Side-chain replacements in a minibinder against a FliH/HrpE domain protein

The target was the flagellar assembly protein FliH/type III secretion system HrpE domain-containing protein from the Cyanobacteriota/Melainabacteria group.

Target sequence: MGLIKRDKIEDKGTITLEKPVGMPQPRRMAPPPVIQPSVAAPVSQSDISKVKSQAQKIIDKAMAEAEGIRQQAVEAGREEGKSEVSAQIEEALKTLNDAVKERKKIIKESEQEILRLALKVAEQIIRSEVSLHRDVCLNIVAEAIARVSDREQIIVRVNREDAEYLKRYKDRLTGILDGVKSFSILEDSSIDAGGCVIETNLGFIDAKISTKLKSIEAAMQKVAGEEEEKPQEPAPVQGPETASNEEPLELDEEEIEEG

Starting binder sequence: RRSRRLRRAFRSADYSFDPNDGSLRAVLLALSVIYSELKDLFAEKREEFAKSGDDDPEKGAEILREMMRLRDFLEIAGRNIERLVRLMRRRR

Structure prediction before any mutation:
Amino acid sequence: MGLIKRDKIEDKGTITLEKPVGMPQPRRMAPPPVIQPSVAAPVSQSDISKVKSQAQKIIDKAMAEAEGIRQQAVEAGREEGKSEVSAQIEEALKTLNDAVKERKKIIKESEQEILRLALKVAEQIIRSEVSLHRDVCLNIVAEAIARVSDREQIIVRVNREDAEYLKRYKDRLTGILDGVKSFSILEDSSIDAGGCVIETNLGFIDAKISTKLKSIEAAMQKVAGEEEEKPQEPAPVQGPETASNEEPLELDEEEIEEG
Amino acid sequence: RRSRRLRRAFRSADYSFDPNDGSLRAVLLALSVIYSELKDLFAEKREEFAKSGDDDPEKGAEILREMMRLRDFLEIAGRNIERLVRLMRRRR
Repeated sequence: MGLIKRDKIEDKGTITLEKPVGMPQPRRMAPPPVIQPSVAAPVSQSDISKVKSQAQKIIDKAMAEAEGIRQQAVEAGREEGKSEVSAQIEEALKTLNDAVKERKKIIKESEQEILRLALKVAEQIIRSEVSLHRDVCLNIVAEAIARVSDREQIIVRVNREDAEYLKRYKDRLTGILDGVKSFSILEDSSIDAGGCVIETNLGFIDAKISTKLKSIEAAMQKVAGEEEEKPQEPAPVQGPETASNEEPLELDEEEIEEG
Repeated sequence: RRSRRLRRAFRSADYSFDPNDGSLRAVLLALSVIYSELKDLFAEKREEFAKSGDDDPEKGAEILREMMRLRDFLEIAGRNIERLVRLMRRRR
């Protein structure tokens, strides 16, 4: 907890999402009411803000030019200006397409940064939990050992903080697991508390917390990729309003999972 | 107290309840905190914009750029929260 702090007196601003221009990051502290793009934004985030603002300007400019050209073409109705107008429209469309691509790239990079920050915060939360409940490591080790099929020699590598606790339960781990002929608990400073690596003659099992968090990251990225492959159509126009909460119901199956 | 009973239940049904459930919950908490901080920063910038007045349009434009960035970050964090909730539901 305490990963991102609101040191500031926020205030009651109204939540309005009009298209304001760029932004800084939530670096923290905006001391008094402000976190500015100039505060911490200059890093890569400053580039993101600048490109987004420029893209919006380009889009607005291209649309204004196209409208003016179209109006002149209607007034003249002449074929002589036709090829020049078409070229200007085509250039405006290319500029718009380039701006859309650039904005998508910036958003994708920001998504990765936010996810990585969340994973770093989660790691600290888990580390705090492990330090308060030493039996978490015992449970993780027991689970990892249960996945081992070759039980002639098992070496459990854990952080020094967990090793003393696990050694007190070494006989129980060995006695509860059937068929273990050699069982050792070794300290390994490269493994964060709460995690372990199990070595056997045939290989090893990586049960480090960082590995679990990487697996979660990959799963979330996979879900994100699935969303990009499913185009989301705009919502249809609203039908008869008033319907209160009649939810379109075409599928509400999730709600009736009872059956 | 009850944690001992829960710990034993976790071990006996470990993969059906996924011992990583604590990791998933930690990520959800982290995303929620990030979302809340971004929302507070956006409100602060909105107030700062209201104070900037018309006498310094360059400063107002800078503040608006910051608000747009914060809005994008809020949308990204919210989408990740939704994705994580879907992952947690898949295990049920």

All structures, and all verdicts on whether a replacement helped, harmed or maintained binding, were computed rather than measured.

Round 1 changed binder tyrosine 15 to glutamine and glutamate 37 to glycine. Predicted binding was reduced. Neither Tyr15, in a loop, nor Glu37, in helix 2, had a consistent contact with the target, and the variant could not be placed reliably, so contacts did not explain the loss. Glycine may have loosened the helix, but its effect was not tested separately. The starting design remained the parent sequence.

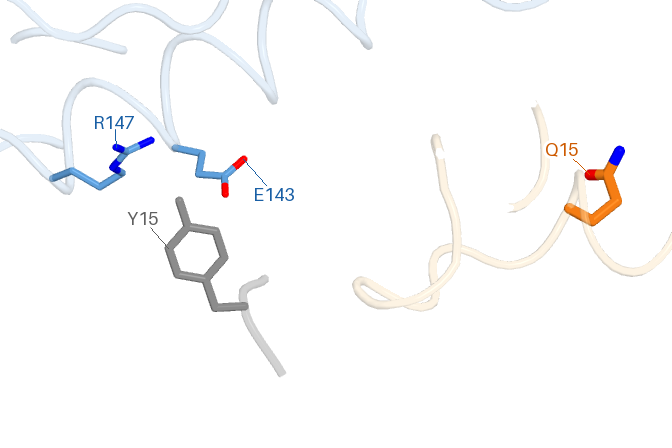
Tyrosine 15 to glutamine, overlaid on the parent pose, with the old side chain in gray, the new one in orange and target Glu143 and Arg147 in blue. Throughout, dashed lines are the polar contacts of just the one model drawn; the text follows the consensus of the predictions, so the two can differ.

In round 2, the replacements were leucine 31 to methionine and leucine 87 to histidine, and predicted binding was greatly reduced. Binder Leu31, in helix 2, had rested against target Ala118, while Leu87, in helix 3, had covered target Ala219, Met220 and Val223. No dependable pose emerged for the variant. Polar histidine plausibly suited that nonpolar patch poorly, although the more flexible methionine could have contributed. Neither replacement was kept.

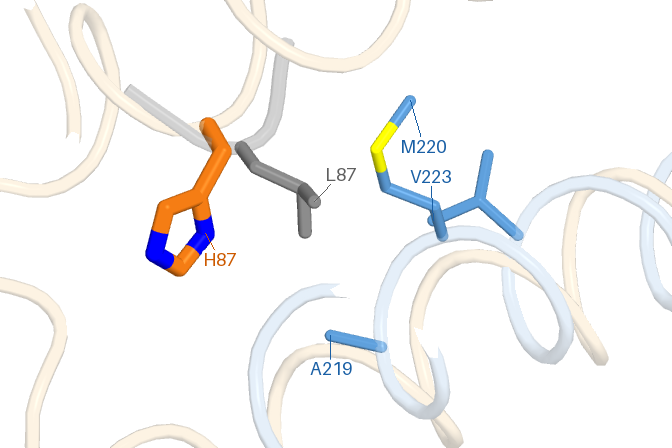
Leucine 87 to histidine on the parent pose, beside target Ala219, Met220 and Val223.

Round 3 took leucine 41 to phenylalanine and leucine 87 to isoleucine. The pair sharply reduced predicted binding and was dropped. Binder Leu41, in helix 2, had no regular partner on the target, and the variant's placement was uncertain. Isoleucine is as nonpolar as leucine but branches closer to the backbone, so shape may have mattered at position 87. Alternatively, the bulkier Phe41 may have disturbed the binder's own fold.

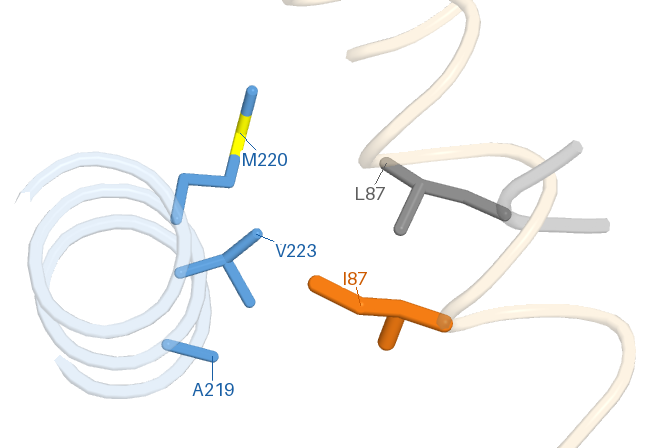
Leucine 87 to isoleucine, with target Ala219, Met220 and Val223.

Asparagine 20 to glutamine and arginine 46 to threonine, both in binder helix 2, made up round 4. Predicted binding was greatly reduced, and the parent sequence stayed. Asn20 had formed a hydrogen bond with target Lys212, whereas Arg46 had no lasting contact. The variant had no trustworthy pose. Glutamine retains the amide but carries it farther out, which might have spoiled the bond's geometry; threonine is also less favorable in a helix than arginine.

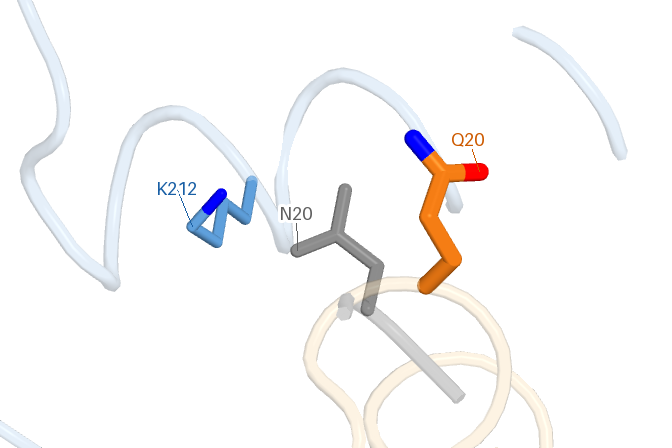
Asparagine 20 to glutamine, superimposed on the parent pose near target Lys212.

Round 5 changed glutamate 62 to leucine and leucine 70 to tyrosine, leaving predicted binding essentially unchanged. The binder adopted a different pose, but neither of these helix 3 positions engaged the target steadily before or after. That may be why the loss of a charge and the addition of a ring were tolerated. The replacements were not carried forward.

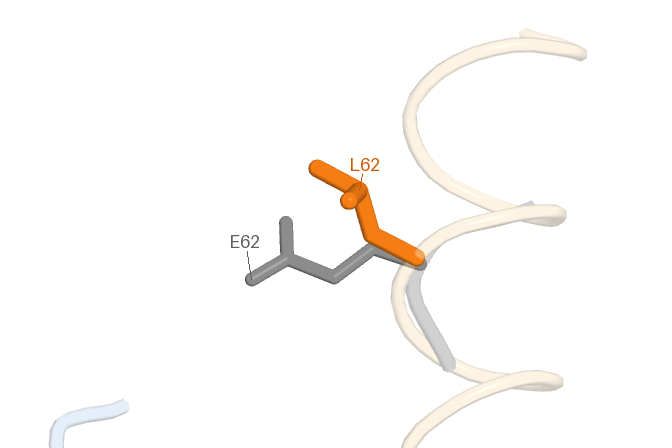
Glutamate 62 to leucine, with the parent binder laid onto the new pose and no target residue near enough to draw.

For round 6, the changes were serine 23 to threonine and arginine 69 to histidine. Predicted binding was about the same. Binder Ser23, in helix 2, had only grazed target Ile126, Lys212 and Ile216. In the variant's different pose, Thr23 packed against target Ile126, Leu213 and Ile216, consistent with its extra methyl group reaching nonpolar neighbors. Position 69, in helix 3, had no stable contact in either form. The fuller packing came with no clear net gain, and the parent sequence was retained.

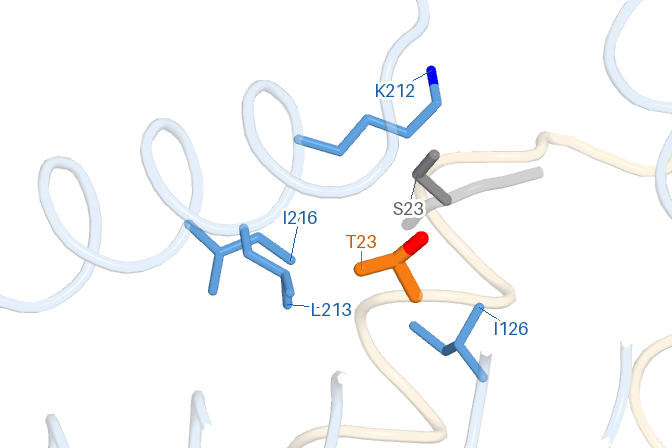
Serine 23 to threonine among target Ile126, Lys212, Leu213 and Ile216.

Round 7 combined glutamate 44 to aspartate with arginine 83 to tyrosine. Predicted binding was strongly reduced, and both were discarded. Binder Arg83, in helix 3, had formed salt bridges with target Glu111 and Glu227 while lying against Val223, Ala224 and Glu227. Tyrosine has no positive charge to offer those glutamates, a likely cost, although the variant could not be positioned with confidence. Binder Glu44 had no persistent target contact, but aspartate there may have weakened helix 2.

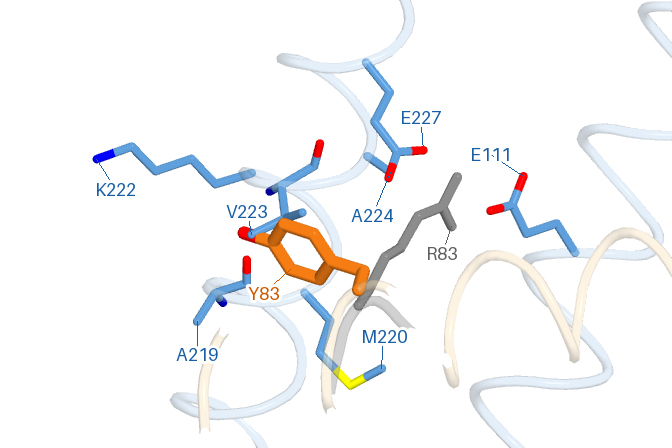
Arginine 83 to tyrosine on the parent pose, with target residues including Glu111, Val223, Ala224 and Glu227.

With arginine 46 to glutamine and arginine 65 to lysine in round 8, predicted binding was effectively unchanged. The pose shifted, but neither binder position, in helices 2 and 3 respectively, held a steady contact with the target in either design. The result suggested that a positive charge at position 46 was dispensable. The parent sequence stayed as it was.

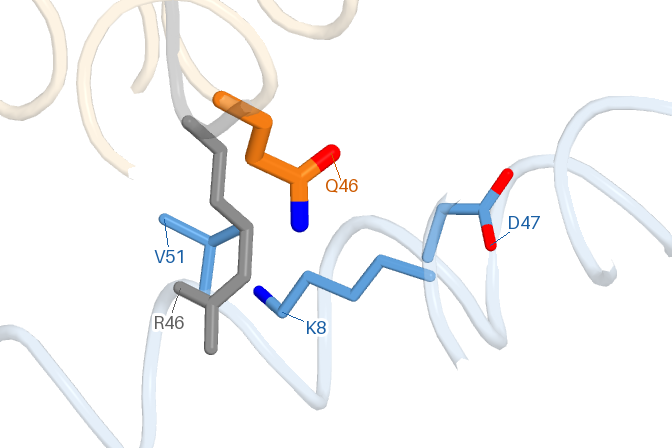
Arginine 46 to glutamine, with the parent binder laid onto the new pose and target Lys8, Asp47 and Val51 drawn.

Round 9 changed arginine 46 to methionine and leucine 84 to lysine, which greatly reduced predicted binding. Binder Leu84, in helix 3, had leaned on target Met220, and no reliable arrangement was found for the variant. Since position 46 lacked a regular target partner and had tolerated glutamine, a charge placed against nonpolar Met220 seemed the likelier cause, though the pairing left this unproven. Both replacements were set aside.

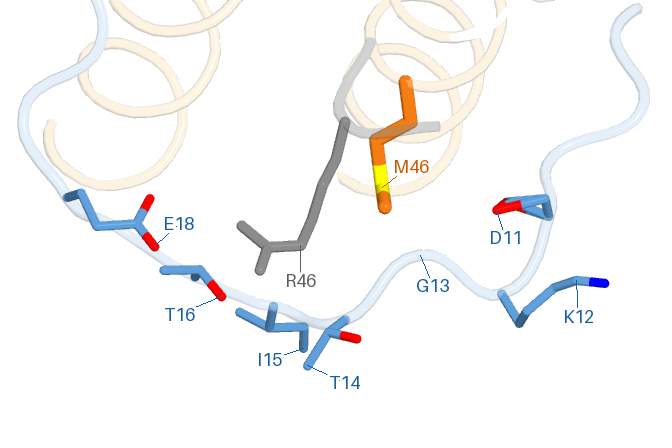
Arginine 46 to methionine on the parent pose, with target Asp11 through Thr16 and Glu18.

In round 10, arginine 71 to valine accompanied arginine 83 to asparagine. Predicted binding was reduced, and neither was kept. Of these two helix 3 residues, only Arg83 had consistently touched the target, and the variant's contacts could not be assigned. Short, neutral asparagine could not reproduce the salt bridges to target Glu111 and Glu227. Together with round 7, this suggested a need for a long, positive side chain at binder position 83, although each test included another replacement.

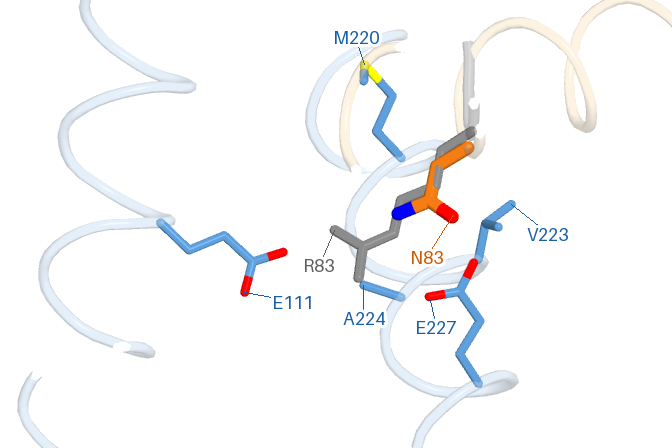
Arginine 83 to asparagine, overlaid on the parent pose with target Glu111, Met220, Val223, Ala224 and Glu227.

Round 11 took leucine 64 to asparagine and leucine 70 to arginine. A large reduction in predicted binding followed, and the parent sequence stood. Neither helix 3 leucine had a sustained target contact, and the variant had no well-defined pose, so the interface offered no explanation. Position 70 had accepted tyrosine earlier, but exchanging two leucines for strongly polar residues may have undermined the binder's internal packing.

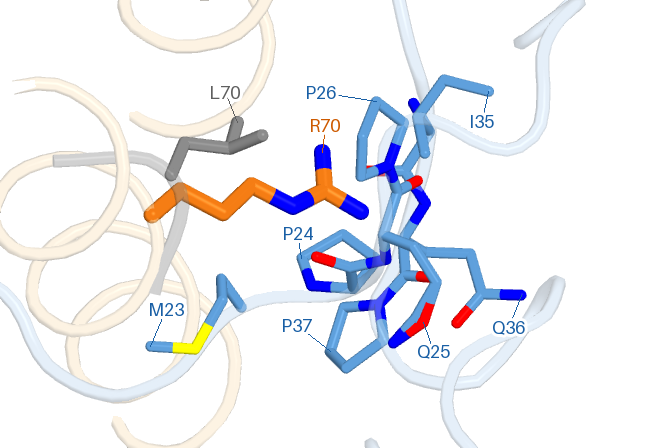
Leucine 70 to arginine on the parent pose, with target Met23 through Pro26 and Ile35 through Pro37.

The replacements in round 12 were isoleucine 34 to serine and alanine 61 to tryptophan. They greatly reduced predicted binding and were dropped. Binder Ile34, in helix 2, had sat against target Leu117 and Ala118, while Ala61, in helix 3, had no regular contact. The variant could not be placed securely. Small, polar serine would probably have covered that nonpolar surface poorly, and tryptophan could also have crowded the binder's fold.

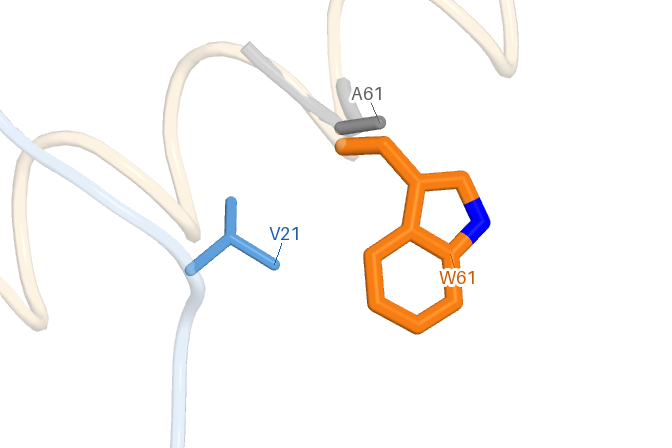
Alanine 61 to tryptophan, superimposed on the parent pose near target Val21.

Round 13 changed isoleucine 34 to phenylalanine and arginine 65 to alanine. Predicted binding was reduced, so the parent sequence was retained. Binder Arg65 had no steady target contact to lose, and the new pose was unresolved. Phenylalanine kept position 34 nonpolar, but its ring may have fitted less well against target Leu117 and Ala118. The serine and phenylalanine variants together hinted at a preference for a medium-sized aliphatic residue.

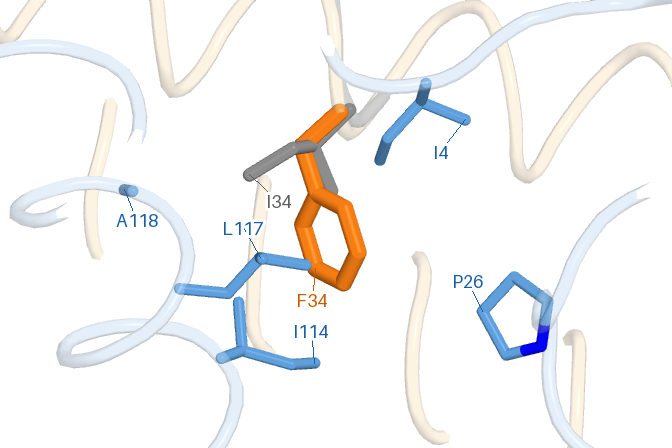
Isoleucine 34 to phenylalanine on the parent pose, with target residues including Ile114, Leu117 and Ala118.

Glutamate 44 to isoleucine and glutamate 48 to arginine were tried in round 14, and predicted binding was reduced. Neither helix 2 glutamate had engaged the target consistently, and the variant gave no convincing pose, leaving the loss unexplained by contacts. The shift toward positive charge may have upset interactions within the binder. Neither replacement went forward.

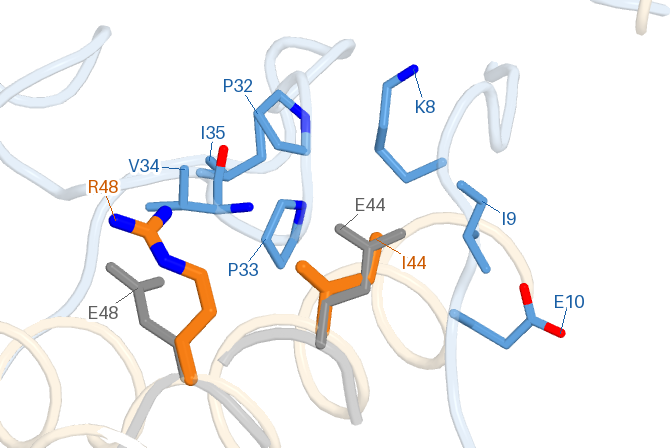
Glutamate 44 to isoleucine and glutamate 48 to arginine on the parent pose, with target Lys8 through Glu10 and Pro32 through Ile35.

Round 15 changed serine 23 to valine and asparagine 80 to tryptophan. Predicted binding was greatly improved, and the binder took a different pose. Where Ser23 had only brushed the target, Val23 packed against target Ile126, Lys212, Leu213 and Ile216. In binder helix 3, Asn80 had touched only target Met220. Trp80 spread across target Glu111, Leu115, Met220 and Ala224 and formed a hydrogen bond to the backbone of Glu111.

Tryptophan offers a broad nonpolar face and a ring NH, which appeared to suit this site. Valine resembles the threonine of round 6 with a methyl in place of the hydroxyl, plausibly a better match for its mostly aliphatic neighbors. Neither replacement was tested alone, so the gain belonged to the pair, and both entered the new parent sequence.

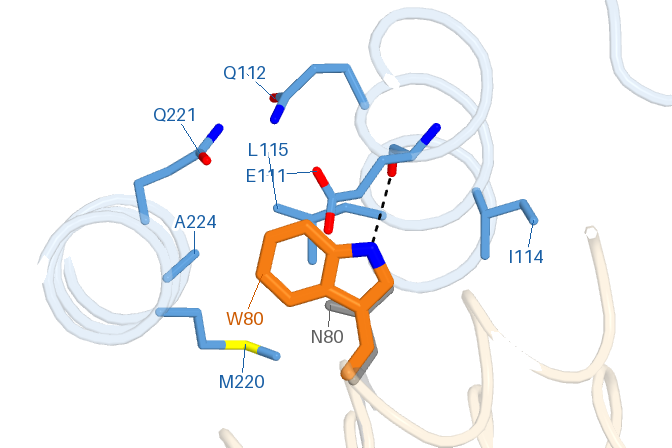
Asparagine 80 to tryptophan, with the parent binder laid onto the new pose and target residues including Glu111, Leu115, Met220 and Ala224.

Round 16 took valine 27 to methionine and tryptophan 80 to lysine. Against the new parent sequence, predicted binding was greatly reduced. Binder Val27, in helix 2, had nestled among target Leu119, Ala122 and Ile216, where a longer methionine might have been cramped. Lysine at position 80 would have exchanged the broad ring for a charged chain near target Leu115 and Met220. With no reliable pose for the variant, either explanation remained possible. Val27 and Trp80 were retained.

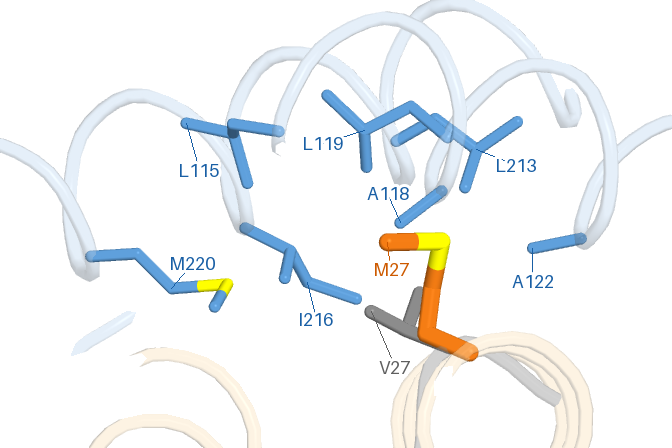
Valine 27 to methionine on the parent pose, with target residues including Leu119, Ala122 and Ile216.

In round 17, the replacements were proline 19 to leucine and arginine 91 to glutamate. Predicted binding was improved, and both were kept. Binder Pro19, in helix 2, had made only glancing contact with target Ile140, Glu143 and Lys212, whereas Leu19 settled against target Ile140 and Ala207. Position 91, in helix 3, had no consistent contact before or after. The added nonpolar packing was a plausible reason for the gain, though the charge reversal may have contributed. The pose also shifted, with two apparent costs: binder Asp18 came near the similarly charged target Glu143, and binder Val27 lost contact with target Ile216.

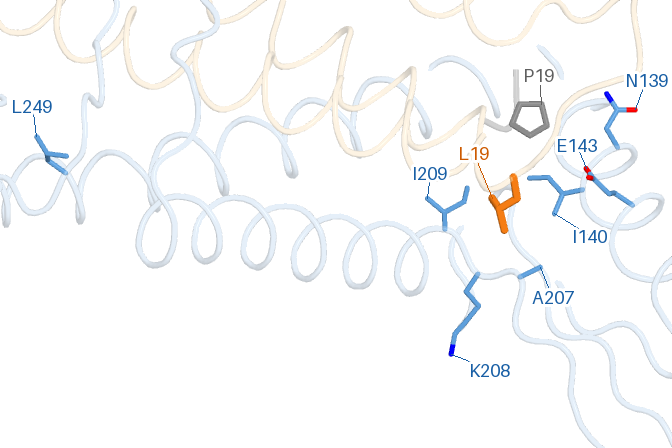
Proline 19 to leucine, with target residues including Ile140, Glu143 and Ala207.

The best design overall came from round 17 and differed from the start by Leu19, Val23, Trp80 and Glu91. Its predicted binding was greatly improved over the starting design, and its interface was modelled with confidence.

Final binder sequence: RRSRRLRRAFRSADYSFDLNDGVLRAVLLALSVIYSELKDLFAEKREEFAKSGDDDPEKGAEILREMMRLRDFLEIAGRWIERLVRLMRRER

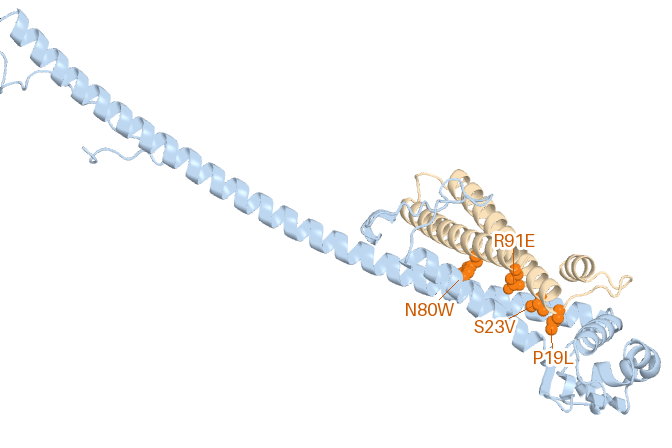
The whole final complex, with the target in pale blue, the binder in pale orange and side chains that differ from the start as orange spheres.

The predictions favored a largely nonpolar face on binder helices 2 and 3. In helix 2, this meant leucine at position 19 against target Ile140 and Ala207, valine at 23 against target Ile126, Leu213 and Ile216, and modestly sized aliphatic residues at 27, 31 and 34 along the target helix from Leu117 to Ala122. In helix 3, it meant tryptophan at 80, spanning target Glu111, Leu115 and Met220, and leucines at 84 and 87 against target Met220 and Ala219. Binder Phe17, Leu24, Ala26, Leu29, Ala30, Phe73 and Ile76 added packing but were never varied.

Around that face, the predictions favored matched polar partners: binder Asn20 bonded to target Lys212, and binder Arg83 bridging target Glu111 and Glu227. Untested salt bridges also joined binder Asp72, Arg79, Arg86 and Arg90 to target Arg103, Glu111, Glu227 and Glu226, respectively. Because replacements always came in pairs, preferences at single positions remained inferences. With that caution, the predictions argued against putting polar or charged residues on the nonpolar face, reshaping side chains that already fitted, removing the charge at position 83, and stripping out leucines that may support the binder's fold.